# Fitting a nanobody to a methyltransferase surface of mixed chemistry

A surface that mixes greasy and charged groups poses a double problem: a binder has to cover the nonpolar parts without stripping water from charges it cannot pair. This site, on a class I SAM-dependent methyltransferase from Deinococcus, was such a surface. Its loops held nonpolar proline, alanine and leucine along with aspartate and arginine, while its strands contributed valine, tryptophan and proline.

The binder was a nanobody, and each mutant was compared with the running best. Every structure and binding outcome here came from computation, with no experiment behind it.

Target sequence: MLLDALNLSPALDVLDVGAGDGRILRELARRGHAGRVVGVDPTPGPGVQPAHAEALPFPDASFDVVLFARVLAHLPHPARALAEARRILRPGGVVWGAAHGPAHLRATWAALGRPLAPGDTPPESALTLTCPLTVSADDARFLLGTYGREAEVSPHLFPVQDATQLLVWPLEP

Starting nanobody: QVQLQESGGGLVQAGGSLRLSCAASGSISSNNIRTWYRQAPGKQREWVATMKRDGRIVYASSVEGRFTLSRDNAKNTVYLQMNSLKPEDTAVYYCNLYYKYKNYWGQGTQVTVSS

The two are predicted to dock like this:
Amino acid sequence: MLLDALNLSPALDVLDVGAGDGRILRELARRGHAGRVVGVDPTPGPGVQPAHAEALPFPDASFDVVLFARVLAHLPHPARALAEARRILRPGGVVWGAAHGPAHLRATWAALGRPLAPGDTPPESALTLTCPLTVSADDARFLLGTYGREAEVSPHLFPVQDATQLLVWPLEP
Amino acid sequence: QVQLQESGGGLVQAGGSLRLSCAASGSISSNNIRTWYRQAPGKQREWVATMKRDGRIVYASSVEGRFTLSRDNAKNTVYLQMNSLKPEDTAVYYCNLYYKYKNYWGQGTQVTVSS
């Protein structure tokens, strides 16, 4: 979804900041991306390089694209991370942000009795990507497992018809 | 707004050559990315070649050594010189221009390579 919206040329050198388990890296590889693809995360999964966004281990002008997918709101120093992205970008390079939107899993979170957590603050011109899905009680239990046990899953409220929502916007480097 | 016009497609025998052009109209700087894609009937769109903002060029492995991308900044045009053409190069060729976070597409030009 994100990569389709960005429509990146396969020739571009891409850095995924906060790459986690390397999902975007694997999808770029599956698409046959020809340019360099690097992911960094302080707690990296396989194929991801350990690093903090505030001190990226790359020379100046190393990349064409830097992605901050669902990560900026979690950084202790987002302004320093953006300064590092500016440093490692080639002239004319671009930085993309992505965050969950207000409608992201709205029916699921309502059924769980929890408010949506605030994400990154996208500009008004952000692109909105929506994908409908059905969320089972088991899906909801898996989702809550990443956040602890504060909310109950009431199995009789599932399945729910819901949607993922991702906001995507350029960041000024 | 930016508009793109492809030209130069046609029918050619295997082993032959064609030169495709993609002229851009509108007010744009040279700070753009120019890409060729192609799509054969019943297949997904395939990346062919990209010229980056700094003039560096990257080719898909299937065309490297046979295709050459170049530009004429005065005419705001990129060219795809296609040599040693093969029947599997038969497709509609689309040019793409990426500028200020937006993608612009041409209408496409047909290339047919007969055996």
């Amino acid at each position: 979804m994100l990569l389709d919206a960005l429509n990146l040329s396969p020739a571009l050198d891409v850095l995924d900041v906060g790459a986690g388990d390397g999902r975007i890296l694997r999808e770029l590889a599956r698409r046959g991306h020809a340019g360099r693809v690097v992911g960094v995360d302080p707690t990296p999964g396989p194929g991801v390089q350990p690093a903090h966004a505030e001190a990226l281990p790359f020379p100046d002008a190393s990349f064409d694209v830097v992605l901050f997918a669902r990560v900026l709101a979690h950084l202790p120093h987002p302004a320093r991370a953006l300064a590092e992205a500016r440093r490692i970008l080639r002239p004319g390079g671009v930085v993309w942000g992505a965050a969950h939107g207000p409608a992201h899993l709205r029916a699921t979170w309502a059924a769980l009795g929890r408010p949506l957590a605030p994400g990154d603050t996208p500009p008004e011109s952000a692109l909105t990507l929506t994908c409908p899905l059905t969320v089972s009680a088991d899906d909801a239990r898996f989702l809550l497992g990443t956040y602890g046990r504060e909310a109950e899953v009431s199995p009789h409220l599932f399945p729910v018809q819901d949607a993922t929502q991702l906001l995507v916007w350029p960041l000024e480097p | 707004q930016v508009q793109l016009q492809e030209s130069g497609g046609g029918l050619v025998q295997a082993g032959g050559s064609l030169r495709l052009s993609c002229a851009a109209s509108g007010s744009i700087s040279s700070n753009n990315i120019r890409t060729w894609y192609r799509q054969a009937p019943g297949k997904q769109r395939e990346w062919v070649a990209t010229m980056k903002r700094d003039g560096r060029i990257v080719y898909a492995s299937s065309v490297e050594g046979r295709f050459t991308l170049s530009r004429d900044n005065a005419k705001n045009t990129v060219y795809l010189q296609m040599n040693s053409l093969k029947p599997e190069d038969t497709a509609v060729y689309y040019c793409n221009l990426y500028y200020k976070y937006k993608n612009y597409w041409g209408q496409g030009t047909q290339v047919t390579v007969s055996s």

Numbering runs sequentially along each chain, without an antibody scheme, and edited residues always belong to the binder.

## Mutant 1: R56->K

R56, in the binding loop CDR2, lay near the target's R90, another positive charge. With lysine there, the nanobody was predicted to bind more weakly. It could not be placed reliably on the target, so no contacts explained the loss, and the edit was dropped.

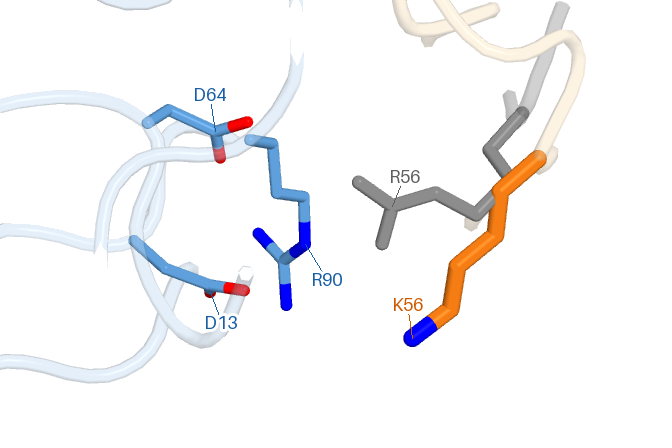
R56->K near target D13, D64 and R90, with the old side chain gray, the new one orange and target residues blue. Each close-up shows one of several predicted models, with close polar atoms joined by dashes; the text follows the consensus of the predictions, so the two can differ.

## Mutant 2: K52->Q

K52 in CDR2 formed salt bridges with target D13 and D64, close to R90. It also rested against target A11 and hydrogen-bonded to its backbone. Predicted binding weakened, and no dependable binding mode emerged. Neutral glutamine probably could not replace a positive charge shared between two carboxylates, so lysine stayed.

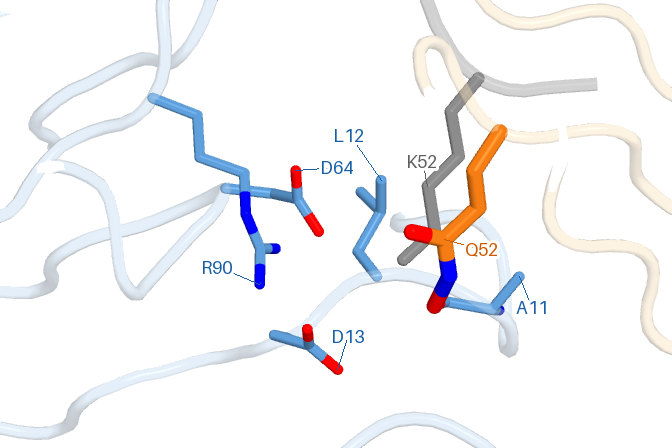
K52->Q with target A11, L12, D13, D64 and R90.

## Mutant 3: Y98->I

Y98 in CDR3 only grazed target V94 and W96. The mutant was predicted to bind about as tightly as the running best. Isoleucine brushed target N7 and S9 instead, apparently trading one marginal contact for another, and was not kept.

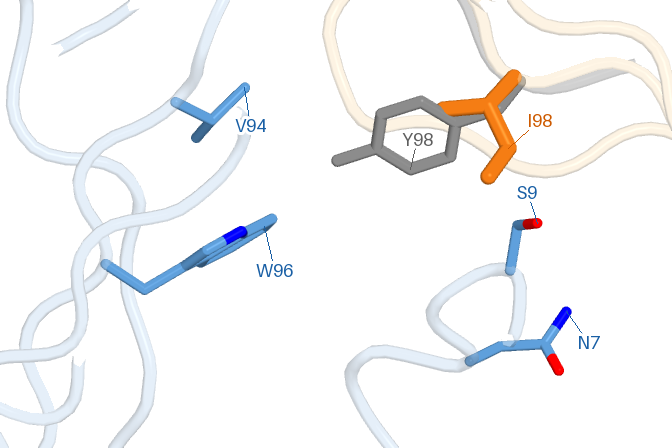
Y98->I with target N7, S9, V94 and W96.

## Mutant 4: N31->F

N31 in CDR1 made faint contact with target G92. Phenylalanine gave a nanobody predicted to bind more weakly, with an uncertain position on the target. The bulky ring may have lacked room beside the target loop. Asparagine was retained.

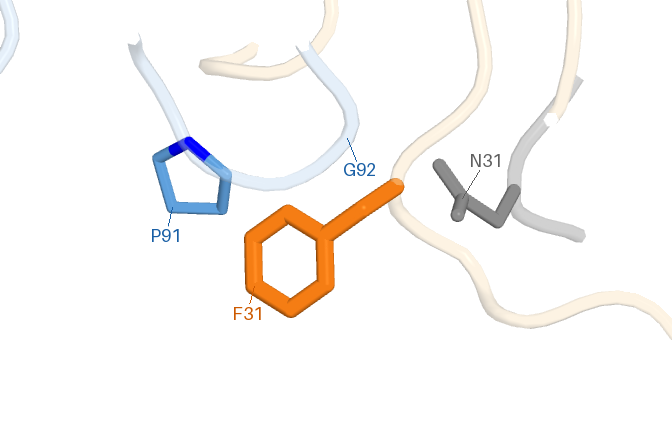
N31->F beside target P91 and G92.

## Mutant 5: T35->S

T35 in CDR1 lay just within reach of target S9. The serine mutant was predicted to bind more tightly and became the running best. Its contact with target S9 was equally faint, which left the gain unexplained. Losing a methyl group may have eased packing within the nanobody.

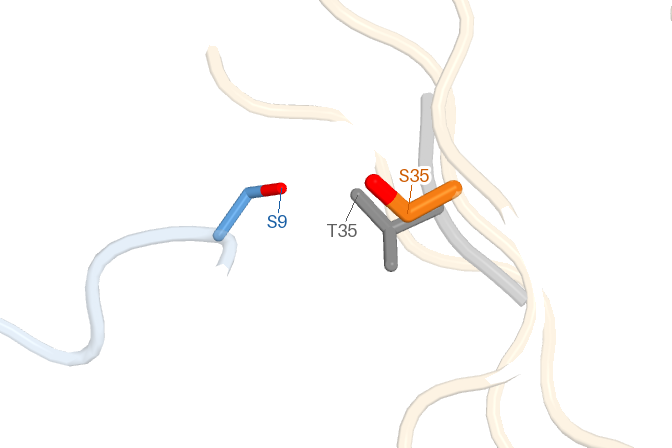
T35->S beside target S9.

## Mutant 6: V58->K

V58 in CDR2 sat against the small, nonpolar A11 of the target. Predicted binding was far weaker with lysine, and the edit was discarded. No trustworthy arrangement of the complex emerged, but a long, charged side chain plausibly made a poor partner for alanine.

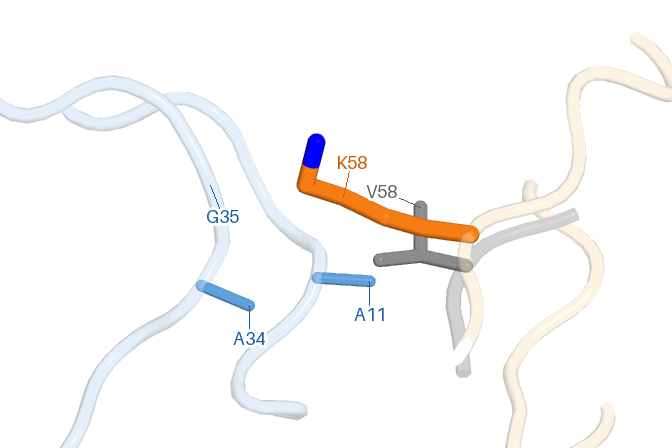
V58->K with target A11, A34 and G35.

## Mutant 7: R56->K

This edit returned on the design carrying S35, where binder R56 still lay near target R90. This time the mutant was predicted to bind more tightly, and it was carried forward. K56 made no lasting target contact, while binder I33 gained packing against target L12.

Reduced repulsion from target R90 could not be the whole reason, because the same edit had lost earlier. Its effect seemed to depend on the surrounding sequence.

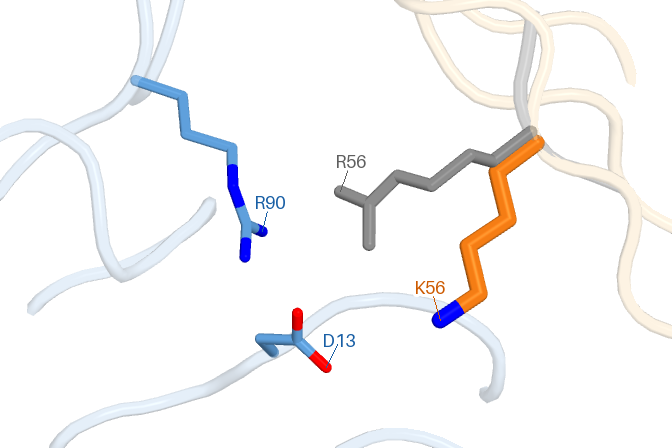
R56->K near target D13 and R90.

## Mutant 8: N103->L

N103 in CDR3 had hydrogen-bonded to target N7 in the starting design, but now only skimmed target L6 and N7. The leucine mutant was predicted to bind far more weakly and had no well-defined placement. Such light contacts hardly accounted for the loss, though the amide may have supported the loop's shape or a polar pairing. Asparagine stayed.

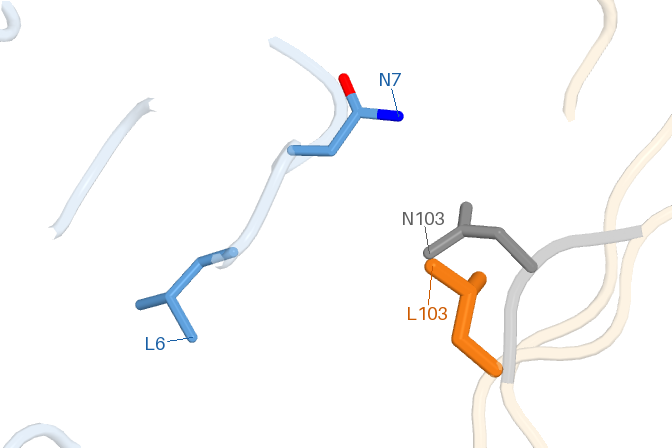
N103->L beside target L6 and N7.

## Mutant 9: V58->K

V58 still leaned on target A11 when lysine was tried again, now alongside binder K56. The mutant was predicted to bind much more weakly and was rejected. Lysine did reach target A11 in this model, suggesting that contact alone was insufficient. Its flexibility and its charge near a nonpolar surface were both likely costs.

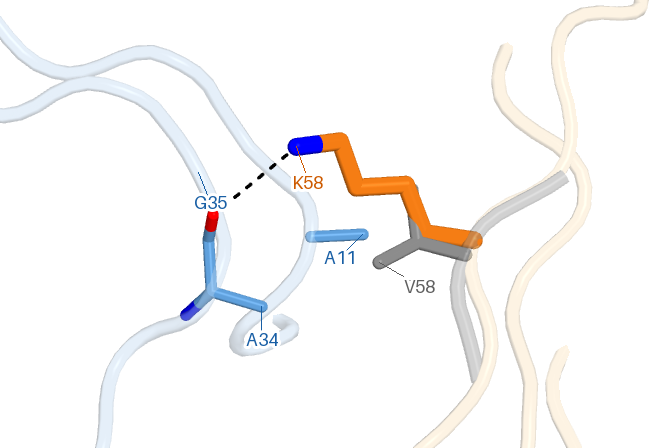
V58->K near target A11, A34 and G35.

## Mutant 10: Y101->F

Y101 in CDR3 lay against target V94, W96 and P170 and hydrogen-bonded to the target backbone at V95 and L171. Without its hydroxyl, the nanobody was predicted to bind more weakly. Phenylalanine preserved the packing but lost the hydrogen bonds, which pointed to the hydroxyl as a useful anchor. Tyrosine was kept.

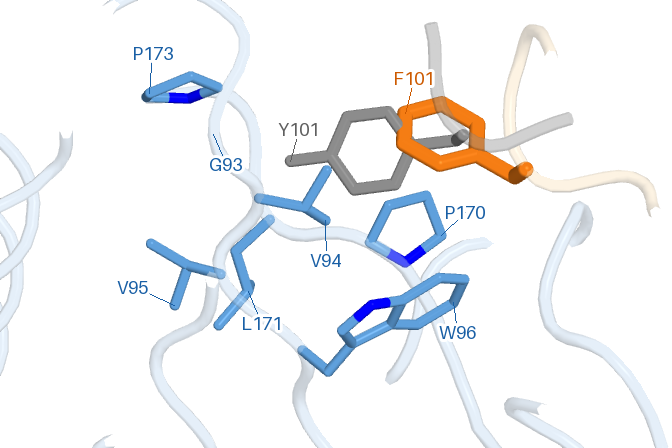
Y101->F with target residues including V94, V95, W96, P170 and L171.

## Mutant 11: V58->A

This edit shortened the CDR2 valine that covered target A11. Predicted binding fell sharply, and the model settled on no reliable complex. Alanine was probably too small to fill the space. Taken with the lysine mutants, this suggested a need for compact nonpolar bulk, and valine remained.

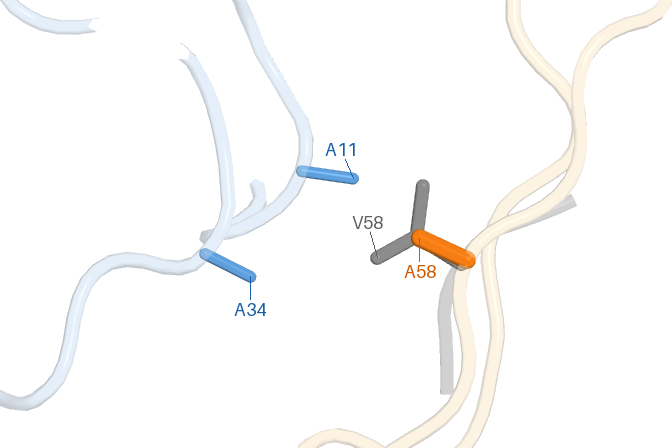
V58->A beside target A11 and A34.

## Mutant 12: K52->Y

K52 still bridged target D13 and D64, near R90. With tyrosine in its place, the nanobody was predicted to bind far more weakly, and its orientation was unresolved. Like glutamine, tyrosine removed the positive charge, the likeliest shared cause, and its ring may also have crowded the site. The edit was dropped.

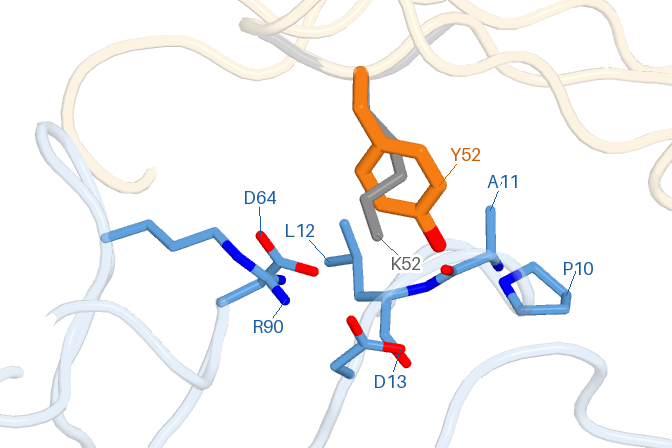
K52->Y laid onto the earlier design's pose, with target P10, A11, L12, D13, D64 and R90.

## Mutant 13: R53->P

R53 in CDR2 pressed against target G92 and hydrogen-bonded to its backbone. The proline mutant was predicted to bind more tightly and became the running best.

Proline itself only brushed target P91. However, binder N31 now nestled against target P91 and G92, and binder Y101 added packing with target V95. By restricting the backbone, proline may have helped other residues seat well enough to outweigh the lost hydrogen bond.

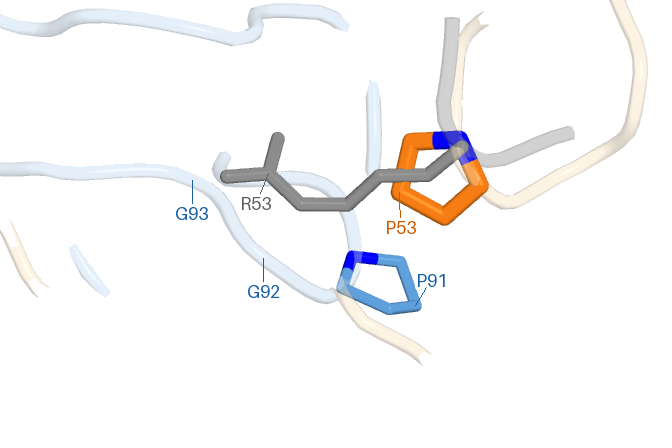
R53->P beside target P91, G92 and G93.

## Mutant 14: I33->L

I33 in CDR1 made nonpolar contact with target L12. Its isomer leucine weakened predicted binding and was not adopted. L33 still met target L12, but binder K52 no longer did, and binder Y101 lost its packing with target V95 and its hydrogen bond to the backbone of target E172. Moving the side chain's branch point seemed to disturb the wider fit.

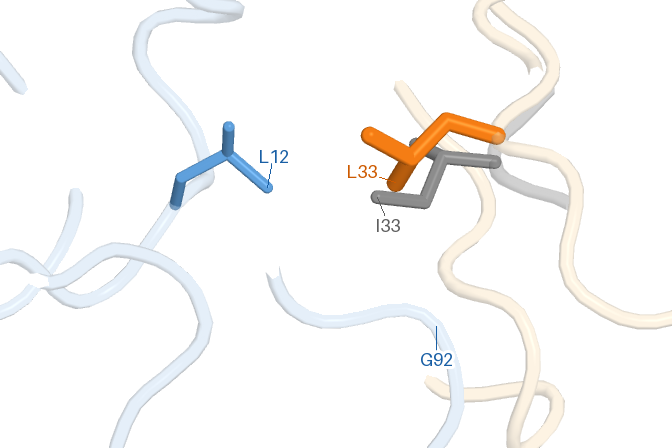
I33->L with target L12 and G92.

## Mutant 15: Y98->F

By now, Y98 in CDR3 rested against target V94. Phenylalanine left predicted binding essentially unchanged. The ring held that contact, although binder N103 lost a hydrogen bond to the backbone of target N7. This hydroxyl appeared dispensable, but with no gain the running best kept tyrosine.

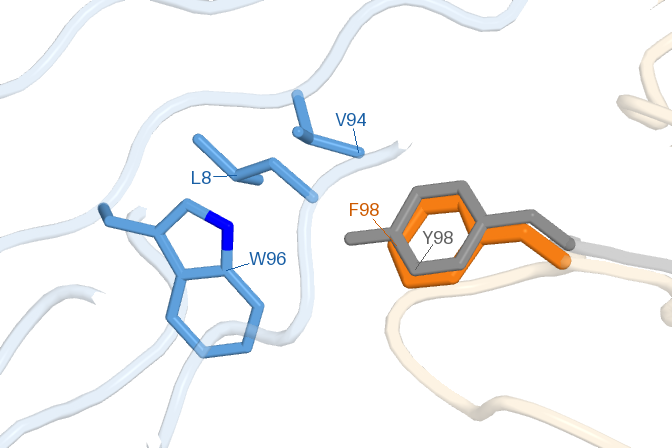
Y98->F with target L8, V94 and W96.

## Mutant 16: Y101->L

Y101 now lay among target V94, V95, W96, P170 and E172, hydrogen-bonding to the backbones of V95 and E172. The leucine mutant was predicted to bind more weakly and was set aside.

Leucine retained contact with target V94, W96 and P170 but made no hydrogen bonds. Elsewhere, binder N31 lost its packing with target P91, binder Y98 its packing with target V94, and binder N103 its hydrogen bond to target N7. As with phenylalanine, nonpolar contact alone apparently fell short.

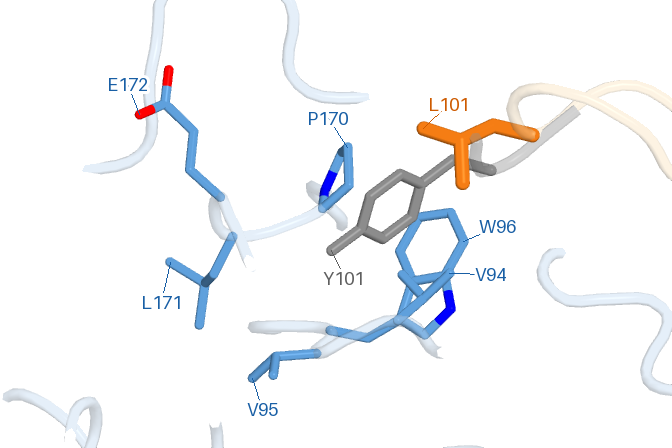
Y101->L with target V94, V95, W96, P170, L171 and E172.

## The final design and what this target wants

The best design carried T35->S + R53->P + R56->K and was predicted to bind far more tightly than the start, with a confidently modelled interface. None of the new side chains made substantial target contact, so their benefits were probably indirect.

Final nanobody: QVQLQESGGGLVQAGGSLRLSCAASGSISSNNIRSWYRQAPGKQREWVATMKPDGKIVYASSVEGRFTLSRDNAKNTVYLQMNSLKPEDTAVYYCNLYYKYKNYWGQGTQVTVSS

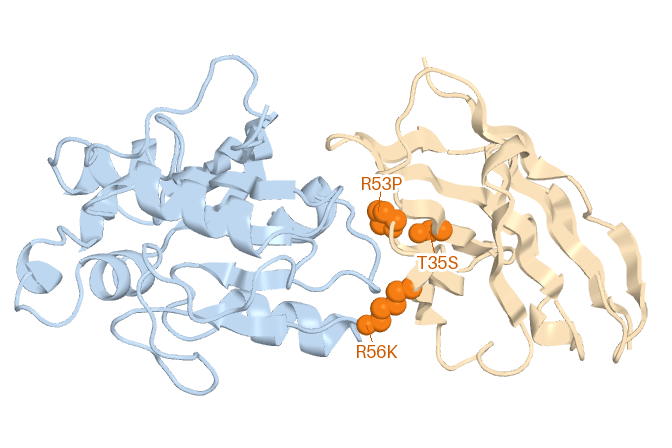
The final complex, with the target pale blue, the binder pale orange and side chains that differ from the start as orange spheres.

The predictions favored a binder anchored at positions 52, 58 and 101. Lysine at 52 paired with target D13 and D64, and valine at 58 covered target A11. Tyrosine at 101 supplied both a ring for target V94, W96 and P170 and a hydroxyl for the nearby backbone.

Around these anchors, they favored isoleucine at 33 against target L12, and small, polar asparagines at 31 and 103. Binder W47 and T50 also met the target's S9 to A11 stretch but were never varied, while position 98 tolerated both isoleucine and phenylalanine. Serine at 35 and proline at 53 helped, as did lysine at 56 once S35 was present.

The predictions argued against neutralizing position 52, charging or shrinking 58, removing the hydroxyl at 101, shifting the branch at 33, or placing larger greasy side chains at 31 and 103.